# Fitting a minibinder to a DUF2384 protein

How does a small protein cover a greasy patch that is ringed with charges? That is the problem posed by this site on a DUF2384 domain-containing protein from Alphaproteobacteria. Its helices present leucine, methionine and alanine alongside glutamate, lysine and arginine, so a partner has to bury nonpolar surface without stranding charged groups away from water.

The target sequence: MPNNSAAIQLTLVQPTPANSAVDRITDEEAAALARTTVNLFRAWGLSDAEACTLLGGMALRTWARWKEGAIGRIDRDLRARMAILMGIHKGLRHLFRDPARGYAWIRKPNAFFAGQSALDVMMRGEMTDLIDVRGFLDAERGAW

The starting minibinder, 65 residues long: MTALEQAKQIFKELGIETESDQVAYLRVAIRNGLFDDKFMEDFEKVEGGSFTESVKKFVKEVRKQ

This is the structural model for those sequences.
């Protein structure tokens, strides 16, 4: 069935897909995400080693500088990781009315992750590991 | 929960205190589709003339909360 509304709808359709928006993050926006990520990881109670692993093997001295507010250049991989981490936080906020329960959840063993916690999965260190945790949270919210 | 209430809660939880960081966070988060349709309906009622100005105006409303 040809679809005049669908063709026109492509021009009137939803905001830019997430991937294209990540590719256009400005340096100032990336720095703001970095400051937000420091606070997120503090709320999650991550060690410095854990934080560095989730950020793709960041050097401990770079992470220390981030915690002091000294944000340097942020490459594309790191920008993508931070965006995924913001999505994980939003997913936790959707599922858990009490933020503290969401923060505790990341350490709880989970049958979906074969008995590992979400943090165990993320500690594998690959971007796909972050995507897997976000994907679980998105599926648990039941729609988007 | 309204979009203003959601944003205020996120800013508090993540310690996003300055207006400029709040604007930057929301520009990135909205572009990345982190918010549902109900949030976006509320956000889209903000008449800023551009995406960035709409975010700035929205943040000013959040900060009045």
């Amino acid at each position: 069935m040809p679809n005049n509304s669908a063709a026109i709808q492509l021009t009137l359709v939803q905001p830019t897909p997430a991937n294209s928006a990540v590719d256009r993050i400005t340096d100032e926006e990336a720095a703001a995400l970095a400051r937000t990520t420091v606070n997120l990881f503090r709320a999650w109670g991550l060690s410095d080693a854990e934080a560095c692993t989730l950020l793709g093997g960041m050097a401990l001295r770079t992470w220390a500088r981030w915690k002091e507010g000294a944000i340097g250049r942020i490459d594309r991989d790191l920008r993508a990781r931070m965006a995924i981490l913001m999505g994980i936080h939003k997913g936790l906020r959707h599922l858990f009315r009490d933020p503290a329960r969401g923060y505790a959840w990341i350490r709880k063993p989970n049958a979906f992750f074969a008995g590992q916690s979400a943090l165990d999965v993320m500690m594998r260190g690959e971007m796909t590991d972050l995507i897997d945790v976000r994907g679980f949270l998105d599926a648990e919210r039941g729609a988007w | 929960m309204t979009a203003l209430e959601q944003a205020k809660q996120i800013f508090k939880e993540l310690g996003i205190e300055t207006e400029s960081d709040q604007v930057a966070y929301l520009r990135v988060a909205i572009r990345n589709g982190l918010f549902d349709d109900k949030f976006m309906e509320d956000f889209e009622k903000v008449e800023g003339g551009s995406f960035t100005e709409s975010v700035k105006k929205f943040v000013k409303e959040v900060r009045k909360q």

All structures and binding outcomes here come from computer prediction, not measurement. Each candidate is built on the best design so far, called the reference, and compared with it. At the outset, the binder's first helix lies against target His89 and Arg93, while its second runs past target Glu29, Ala32 and Met86.

## The second helix and its surroundings

What does Ser20→Lys/Phe35→Val do to the starting binder?

Result: The pair is predicted to boost binding greatly and becomes the reference. Binder Lys20 rests against target Glu28, where serine had no steady partner, while Val35 only grazes target Lys90, which the phenylalanine packed against. The binder shifts, and its Gly33 gains a backbone hydrogen bond to that lysine. Either change could be responsible.

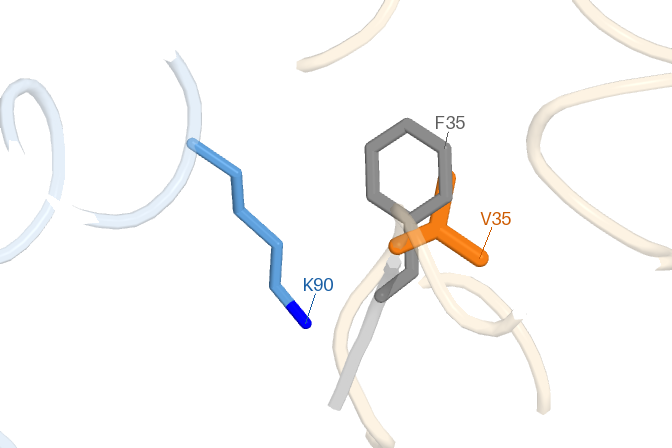
Phe35→Val beside target Lys90, with the old side chain gray, the new one orange and the target's residues blue. Only one of the repeated predictions is pictured each time, with dashes for its possible hydrogen bonds; the text counts only contacts that most of the models share.

How does Val28→Arg/Val35→Tyr fare?

Result: It badly underperforms in silico. Binder Val28 had nestled against target Glu29 and Leu33, and now no reliable bound arrangement emerges. A long, charged arginine may suit that partly nonpolar spot poorly, though the tyrosine could also contribute.

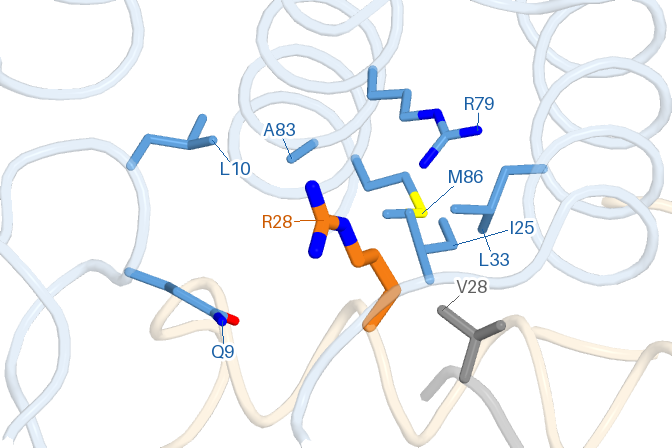
Val28→Arg among target residues including Ile25, Leu33, Ala83 and Met86.

What about Asn32→Leu, at the end of the second helix?

Result: The change is expected to hurt. Asparagine only brushed target Ala21, whereas leucine settles against target Ala83. However, binder Gly33 loses its hydrogen bond to target Lys90, and binder Tyr25 parts from target Leu33. These losses may outweigh both the new packing and the hydrogen bonds gained by binder Glu13.

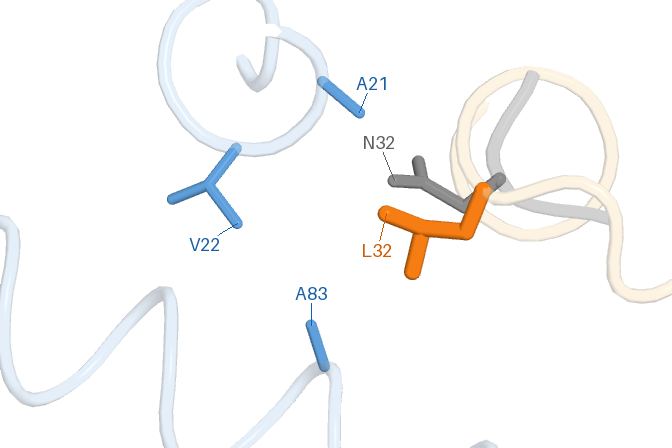
Asn32→Leu with target Ala21, Val22 and Ala83.

What happens with Tyr25→Phe?

Result: Predicted binding diminishes sharply. The binder's tyrosine lay across target Leu33, Thr36 and Met86, but the phenylalanine version cannot be placed with confidence. Only a hydroxyl is removed, which suggests that it matters, although the packing contacts do not explain why.

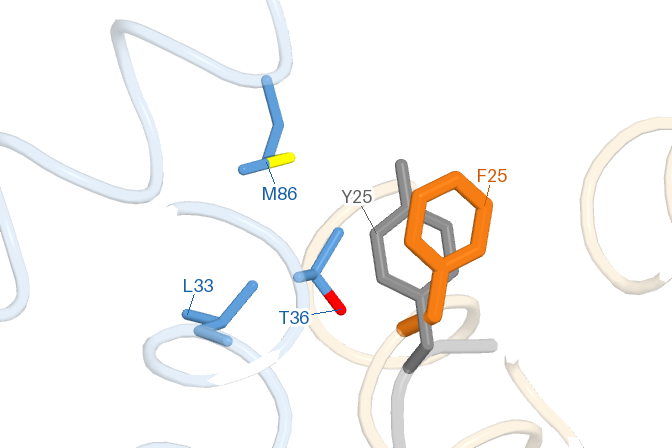
Tyr25→Phe laid onto the reference pose, with target Leu33, Thr36 and Met86.

Does Val28→Leu make a difference?

Result: It underperforms the reference in silico. Leucine keeps valine's contacts with target Glu29 and Leu33 and also reaches target Ile25, but binder Arg27 stops packing against that glutamate. The extra carbon may extend one residue's reach at its neighbor's expense.

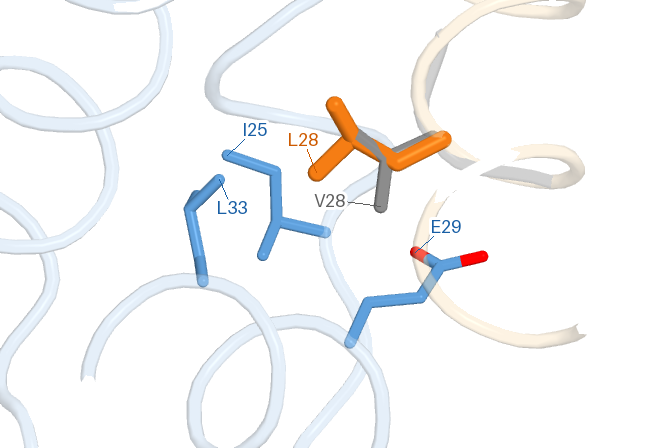
Val28→Leu with target Ile25, Glu29 and Leu33.

What comes of Leu14→Lys/Asn32→Glu?

Result: Together they are expected to hurt severely. Binder Leu14 had fitted against target Thr36, Leu40 and His89, while binder Asn32 hardly met the target. With both positions charged, no convincing complex forms. Burying lysine in place of leucine is a plausible cost, but the pair does not isolate it.

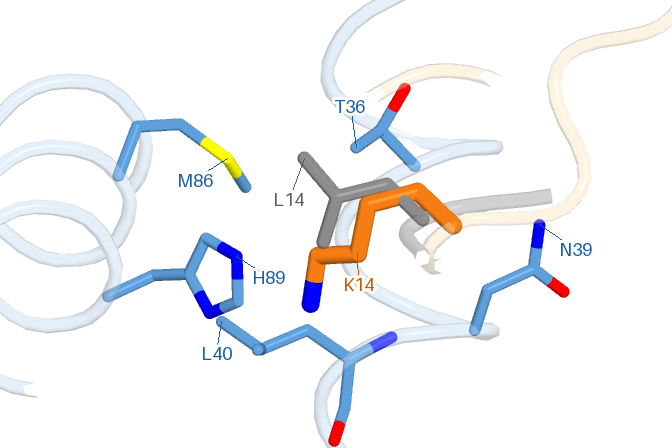
Leu14→Lys overlaid on the reference pose, near target Thr36, Asn39, Leu40, Met86 and His89.

And Arg27→Lys, one positive side chain for another?

Result: This change is expected to help, and it is carried forward. Lysine keeps the salt bridge to target Glu29 without arginine's packing there. Elsewhere, binder Glu13 gains a hydrogen bond to target His89 and contact with target Pro99, while binder Lys20 and Leu34 lose some packing. The slimmer cation may let the first helix settle better.

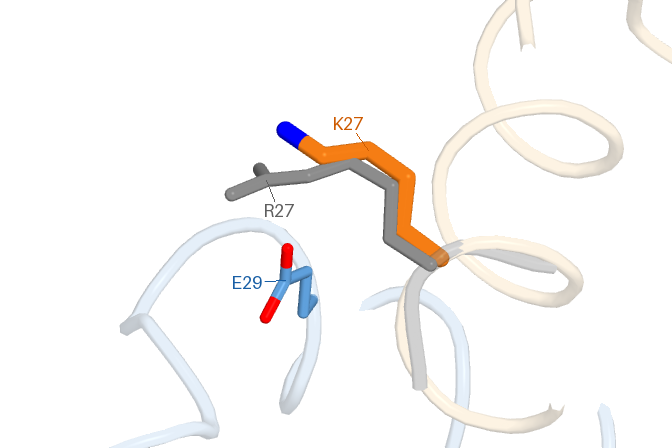
Arg27→Lys next to target Glu29.

## The loops and the first helix

What does Val35→Ser do in the loop after the second helix?

Result: It is predicted to diminish binding greatly. Valine only skimmed target Lys90, and serine makes no lasting target contact. The binder moves, losing the salt bridge from its Arg31 to target Glu29 and the hydrogen bond from its Gly33 to target Lys90. Perhaps valine works mainly by supporting the loop's shape.

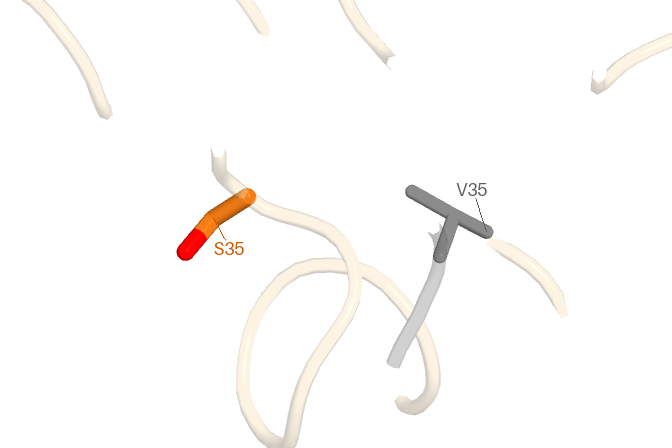
Val35→Ser, with the old binder laid onto the new pose and no target residue near enough to draw.

How does the first helix respond to Ile10→Thr/Leu14→Pro?

Result: The candidate underperforms by a wide margin in silico. Binder Ile10 had leaned on target Arg93, and binder Leu14 had combined its packing with a backbone hydrogen bond to target Asn39. Now the binder's placement is uncertain. Both changes remove nonpolar surface, and proline may also distort the helix.

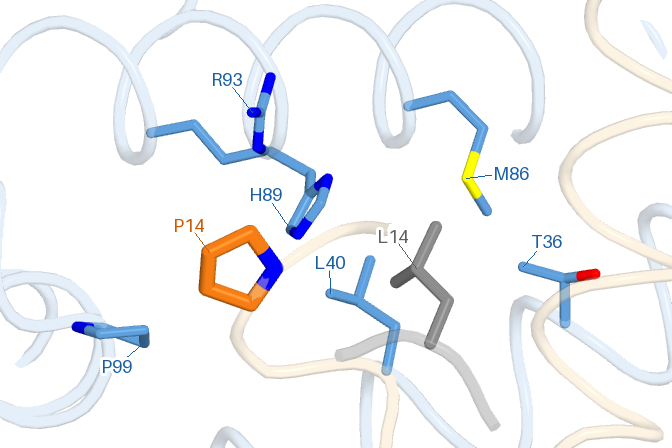
Leu14→Pro laid onto the reference pose, with target residues including Thr36, Leu40, His89 and Arg93.

What is the effect of Glu13→Leu?

Result: It is expected to hurt considerably. Leucine still lies against target Arg93 and Pro99 but cannot make glutamate's hydrogen bond to target His89. The binder shifts, separating its Ile10 from target Arg93 and breaking the backbone hydrogen bond between its Gly15 and target Asn39. The first helix seems less well seated.

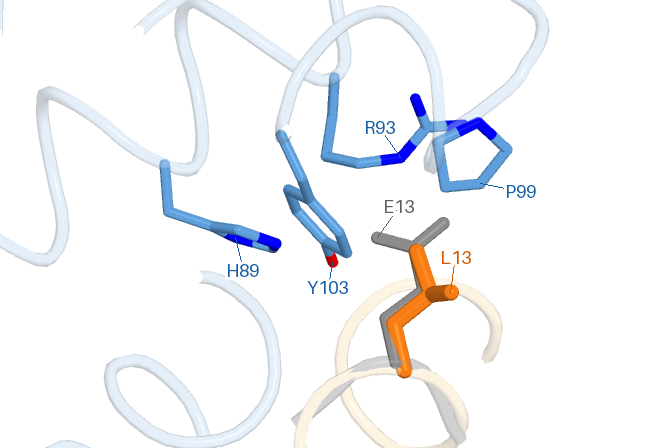
Glu13→Leu with target His89, Arg93, Pro99 and Tyr103.

Where does Met1→Ile/Gly15→Ser lead?

Result: Modelled binding diminishes steeply. Binder position 1 has no steady target contact either way, but Ser15 loses glycine's backbone hydrogen bond to target Asn39. In the altered pose, binder Tyr25 leaves target Leu33 and Thr36. Glycine may allow a turn that serine resists, though neither change is tested alone.

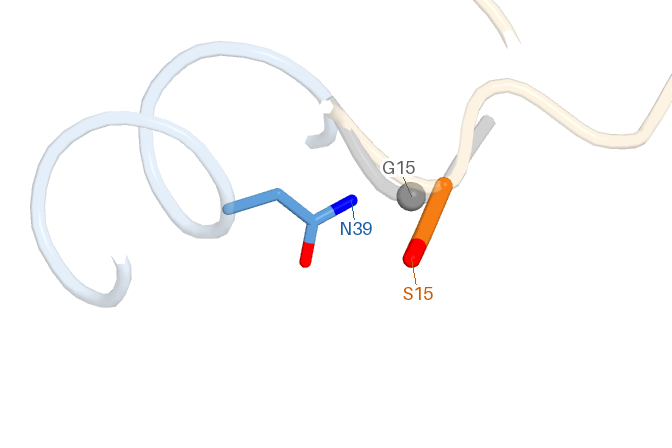
Gly15→Ser beside target Asn39.

## The edges of the site

How does Lys27→Arg/Asn32→Tyr compare with the reference?

Result: It underperforms heavily in silico. Arginine retains the salt bridge to target Glu29, and tyrosine spreads over target Ala18, Val22, Ile25 and Ala83, an area asparagine scarcely reached. Across the interface, binder Ile10 loses target Arg93 and binder Glu13 loses its hydrogen bond to target His89. Packing at one edge may loosen the other, and undoing the earlier change at position 27 probably contributes.

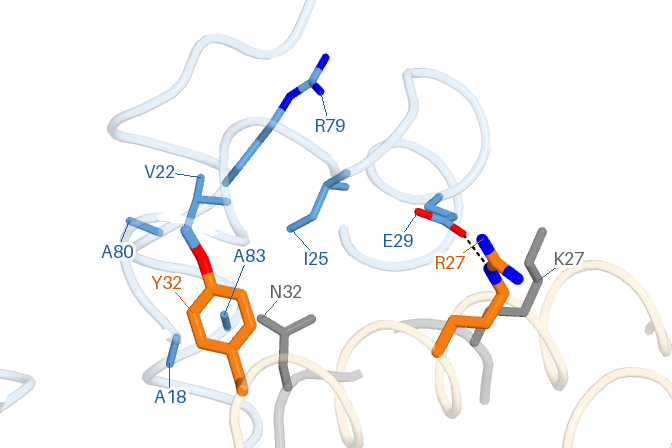
Lys27→Arg/Asn32→Tyr with target residues including Ala18, Val22, Ile25, Glu29 and Ala83.

What does Glu13→Leu/Asp42→Glu bring?

Result: The pair outperforms the reference in silico and takes its place. Binder Leu13 trades glutamate's hydrogen bond for packing against target His89, while still covering target Arg93 and Pro99. Binder Leu34 regains target Met86 and adds a backbone hydrogen bond to target Arg93. Since the same leucine fared poorly alone, Glu42 makes the difference in this pairing. It sits on the binder's third helix with no steady target contact, so the contacts do not reveal how.

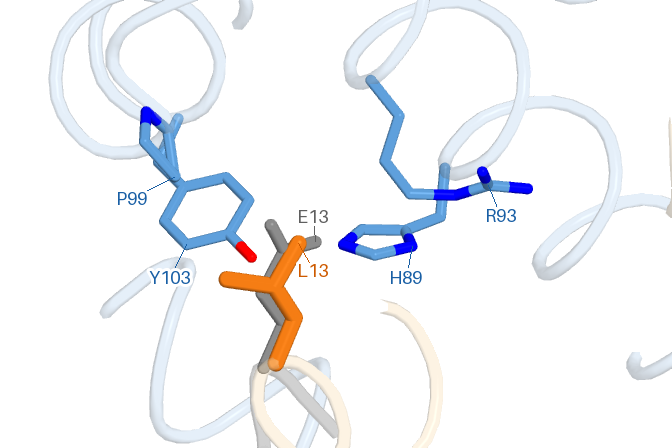
Glu13→Leu among target His89, Arg93, Pro99 and Tyr103.

What about Ile16→Val, in the loop after the first helix?

Result: The change is predicted to diminish binding. Isoleucine pressed against target Thr36, which valine barely reaches, and binder Val28 also loses touch with target Ile25. The missing carbon appears to have bridged a gap.

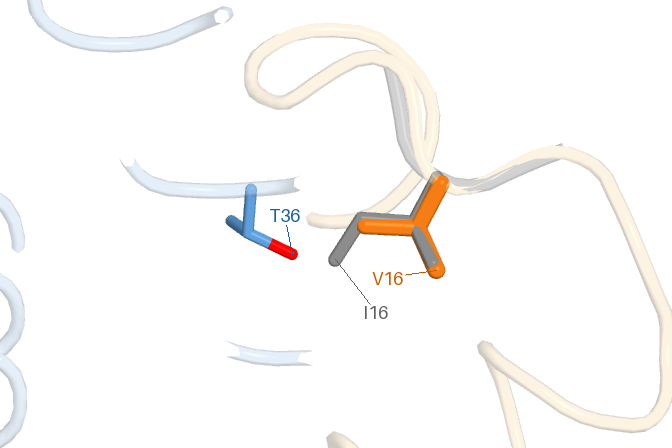
Ile16→Val beside target Thr36.

How does Gln9→Gly/Leu13→Val turn out?

Result: It is expected to hurt a great deal. Binder position 9 stays at the fringe of target Arg93. Binder Val13 still meets that arginine but loses target His89 and Pro99, and the backbone hydrogen bonds from binder Gly33 and Leu34 disappear. Valine may be too short, and both new residues tend to weaken helices.

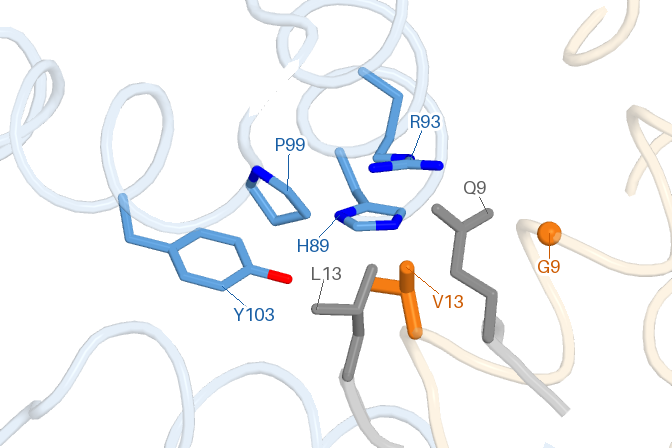
Gln9→Gly/Leu13→Val with target His89, Arg93, Pro99 and Tyr103.

## The surface around target Thr36

What happens with Lys20→Asn/Tyr25→Trp?

Result: This candidate greatly underperforms in silico. Binder Lys20 had touched target Glu28, and binder Tyr25 had covered target Leu33, Thr36 and Met86. No dependable binding arrangement remains. Given the phenylalanine outcome, position 25 may need tyrosine's particular shape and polarity, although the asparagine could share the blame.

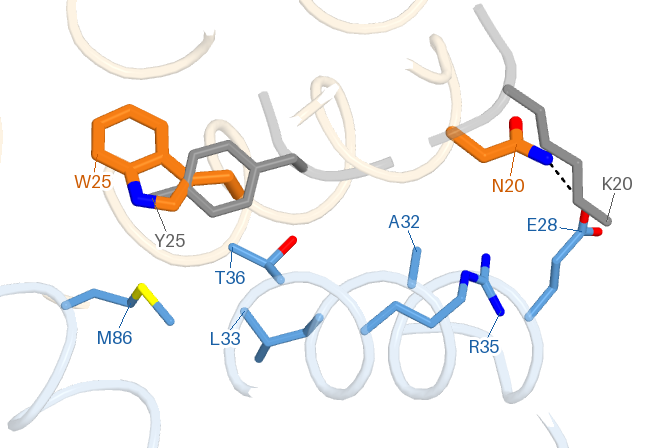
Lys20→Asn/Tyr25→Trp with target residues including Glu28, Leu33, Thr36 and Met86.

What does Leu14→Gly do?

Result: Binding is predicted to diminish drastically. Glycine has no side chain to put where leucine met target Thr36, Leu40 and His89, and the binder finds no clear resting place. This single change shows that the leucine matters in the model, probably through both packing and helix stability.

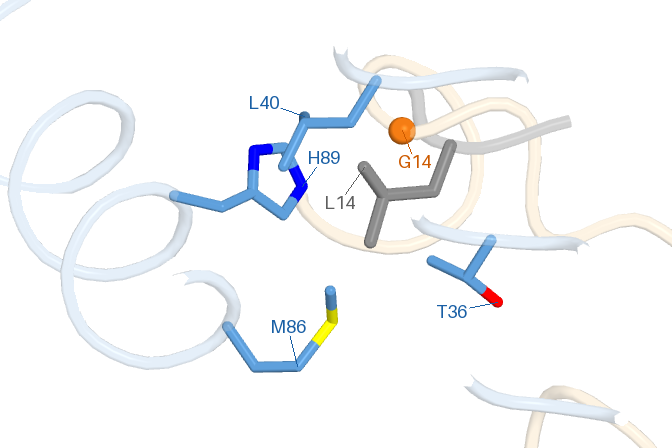
Leu14→Gly with target Thr36, Leu40, Met86 and His89.

How does Leu14→Phe/Val35→Phe fare?

Result: The pair is expected to hurt badly. With rings replacing the leucine near target Leu40 and the valine near target Lys90, the complex cannot be modelled with confidence. The starting binder docked with Phe35, so a poor fit at position 14 is the likelier cause, though unproven.

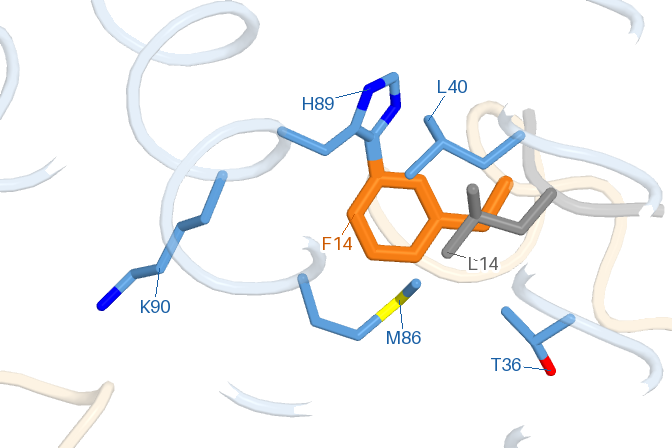
Leu14→Phe with target Thr36, Leu40, Met86, His89 and Lys90.

## The whole interface

The best design carries Glu13→Leu/Ser20→Lys/Arg27→Lys/Phe35→Val/Asp42→Glu. It far outperforms the starting binder in silico, and its interface is predicted with confidence.

Its sequence: MTALEQAKQIFKLLGIETEKDQVAYLKVAIRNGLVDDKFMEEFEKVEGGSFTESVKKFVKEVRKQ

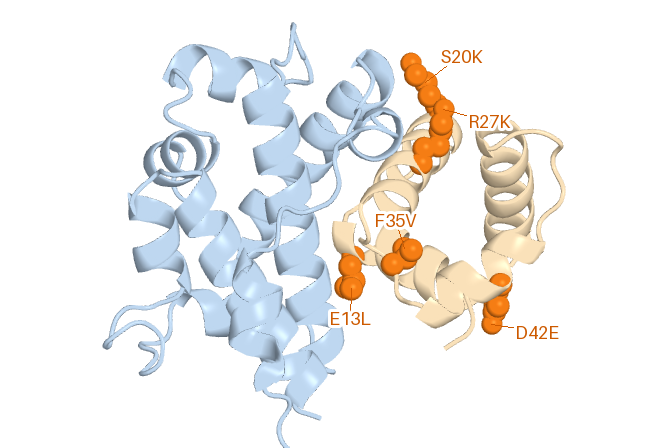
The final complex, with the target pale blue, the binder pale orange and side chains that differ from the start as orange spheres.

The predictions favor a closely fitted, largely nonpolar center. That means binder Leu14 against target Thr36, Leu40 and His89, and binder Tyr25 across target Leu33, Thr36 and Met86. Beside them, binder Ile16 and Val28 are sensitive to a single carbon, removed from the former or added to the latter.

Around that center, they favor complementary charges: binder Asp21 with target Arg35, binder Lys27 (in preference to arginine) with target Glu29, and binder Lys20 near target Glu28. Backbone hydrogen bonds tie binder Gly15, Gly33 and Leu34 to target Asn39, Lys90 and Arg93, respectively, and valine is preferred to serine at binder position 35. Binder Leu13 covers target His89, Arg93 and Pro99, but is favored only alongside binder Glu42.

The same predictions argue against replacing binder Leu14 or Tyr25, putting charges in the center, or adding bulk at binder position 32, although some of that evidence comes from paired changes. They favor keeping both helices and their loops seated over reaching for extra surface at one edge.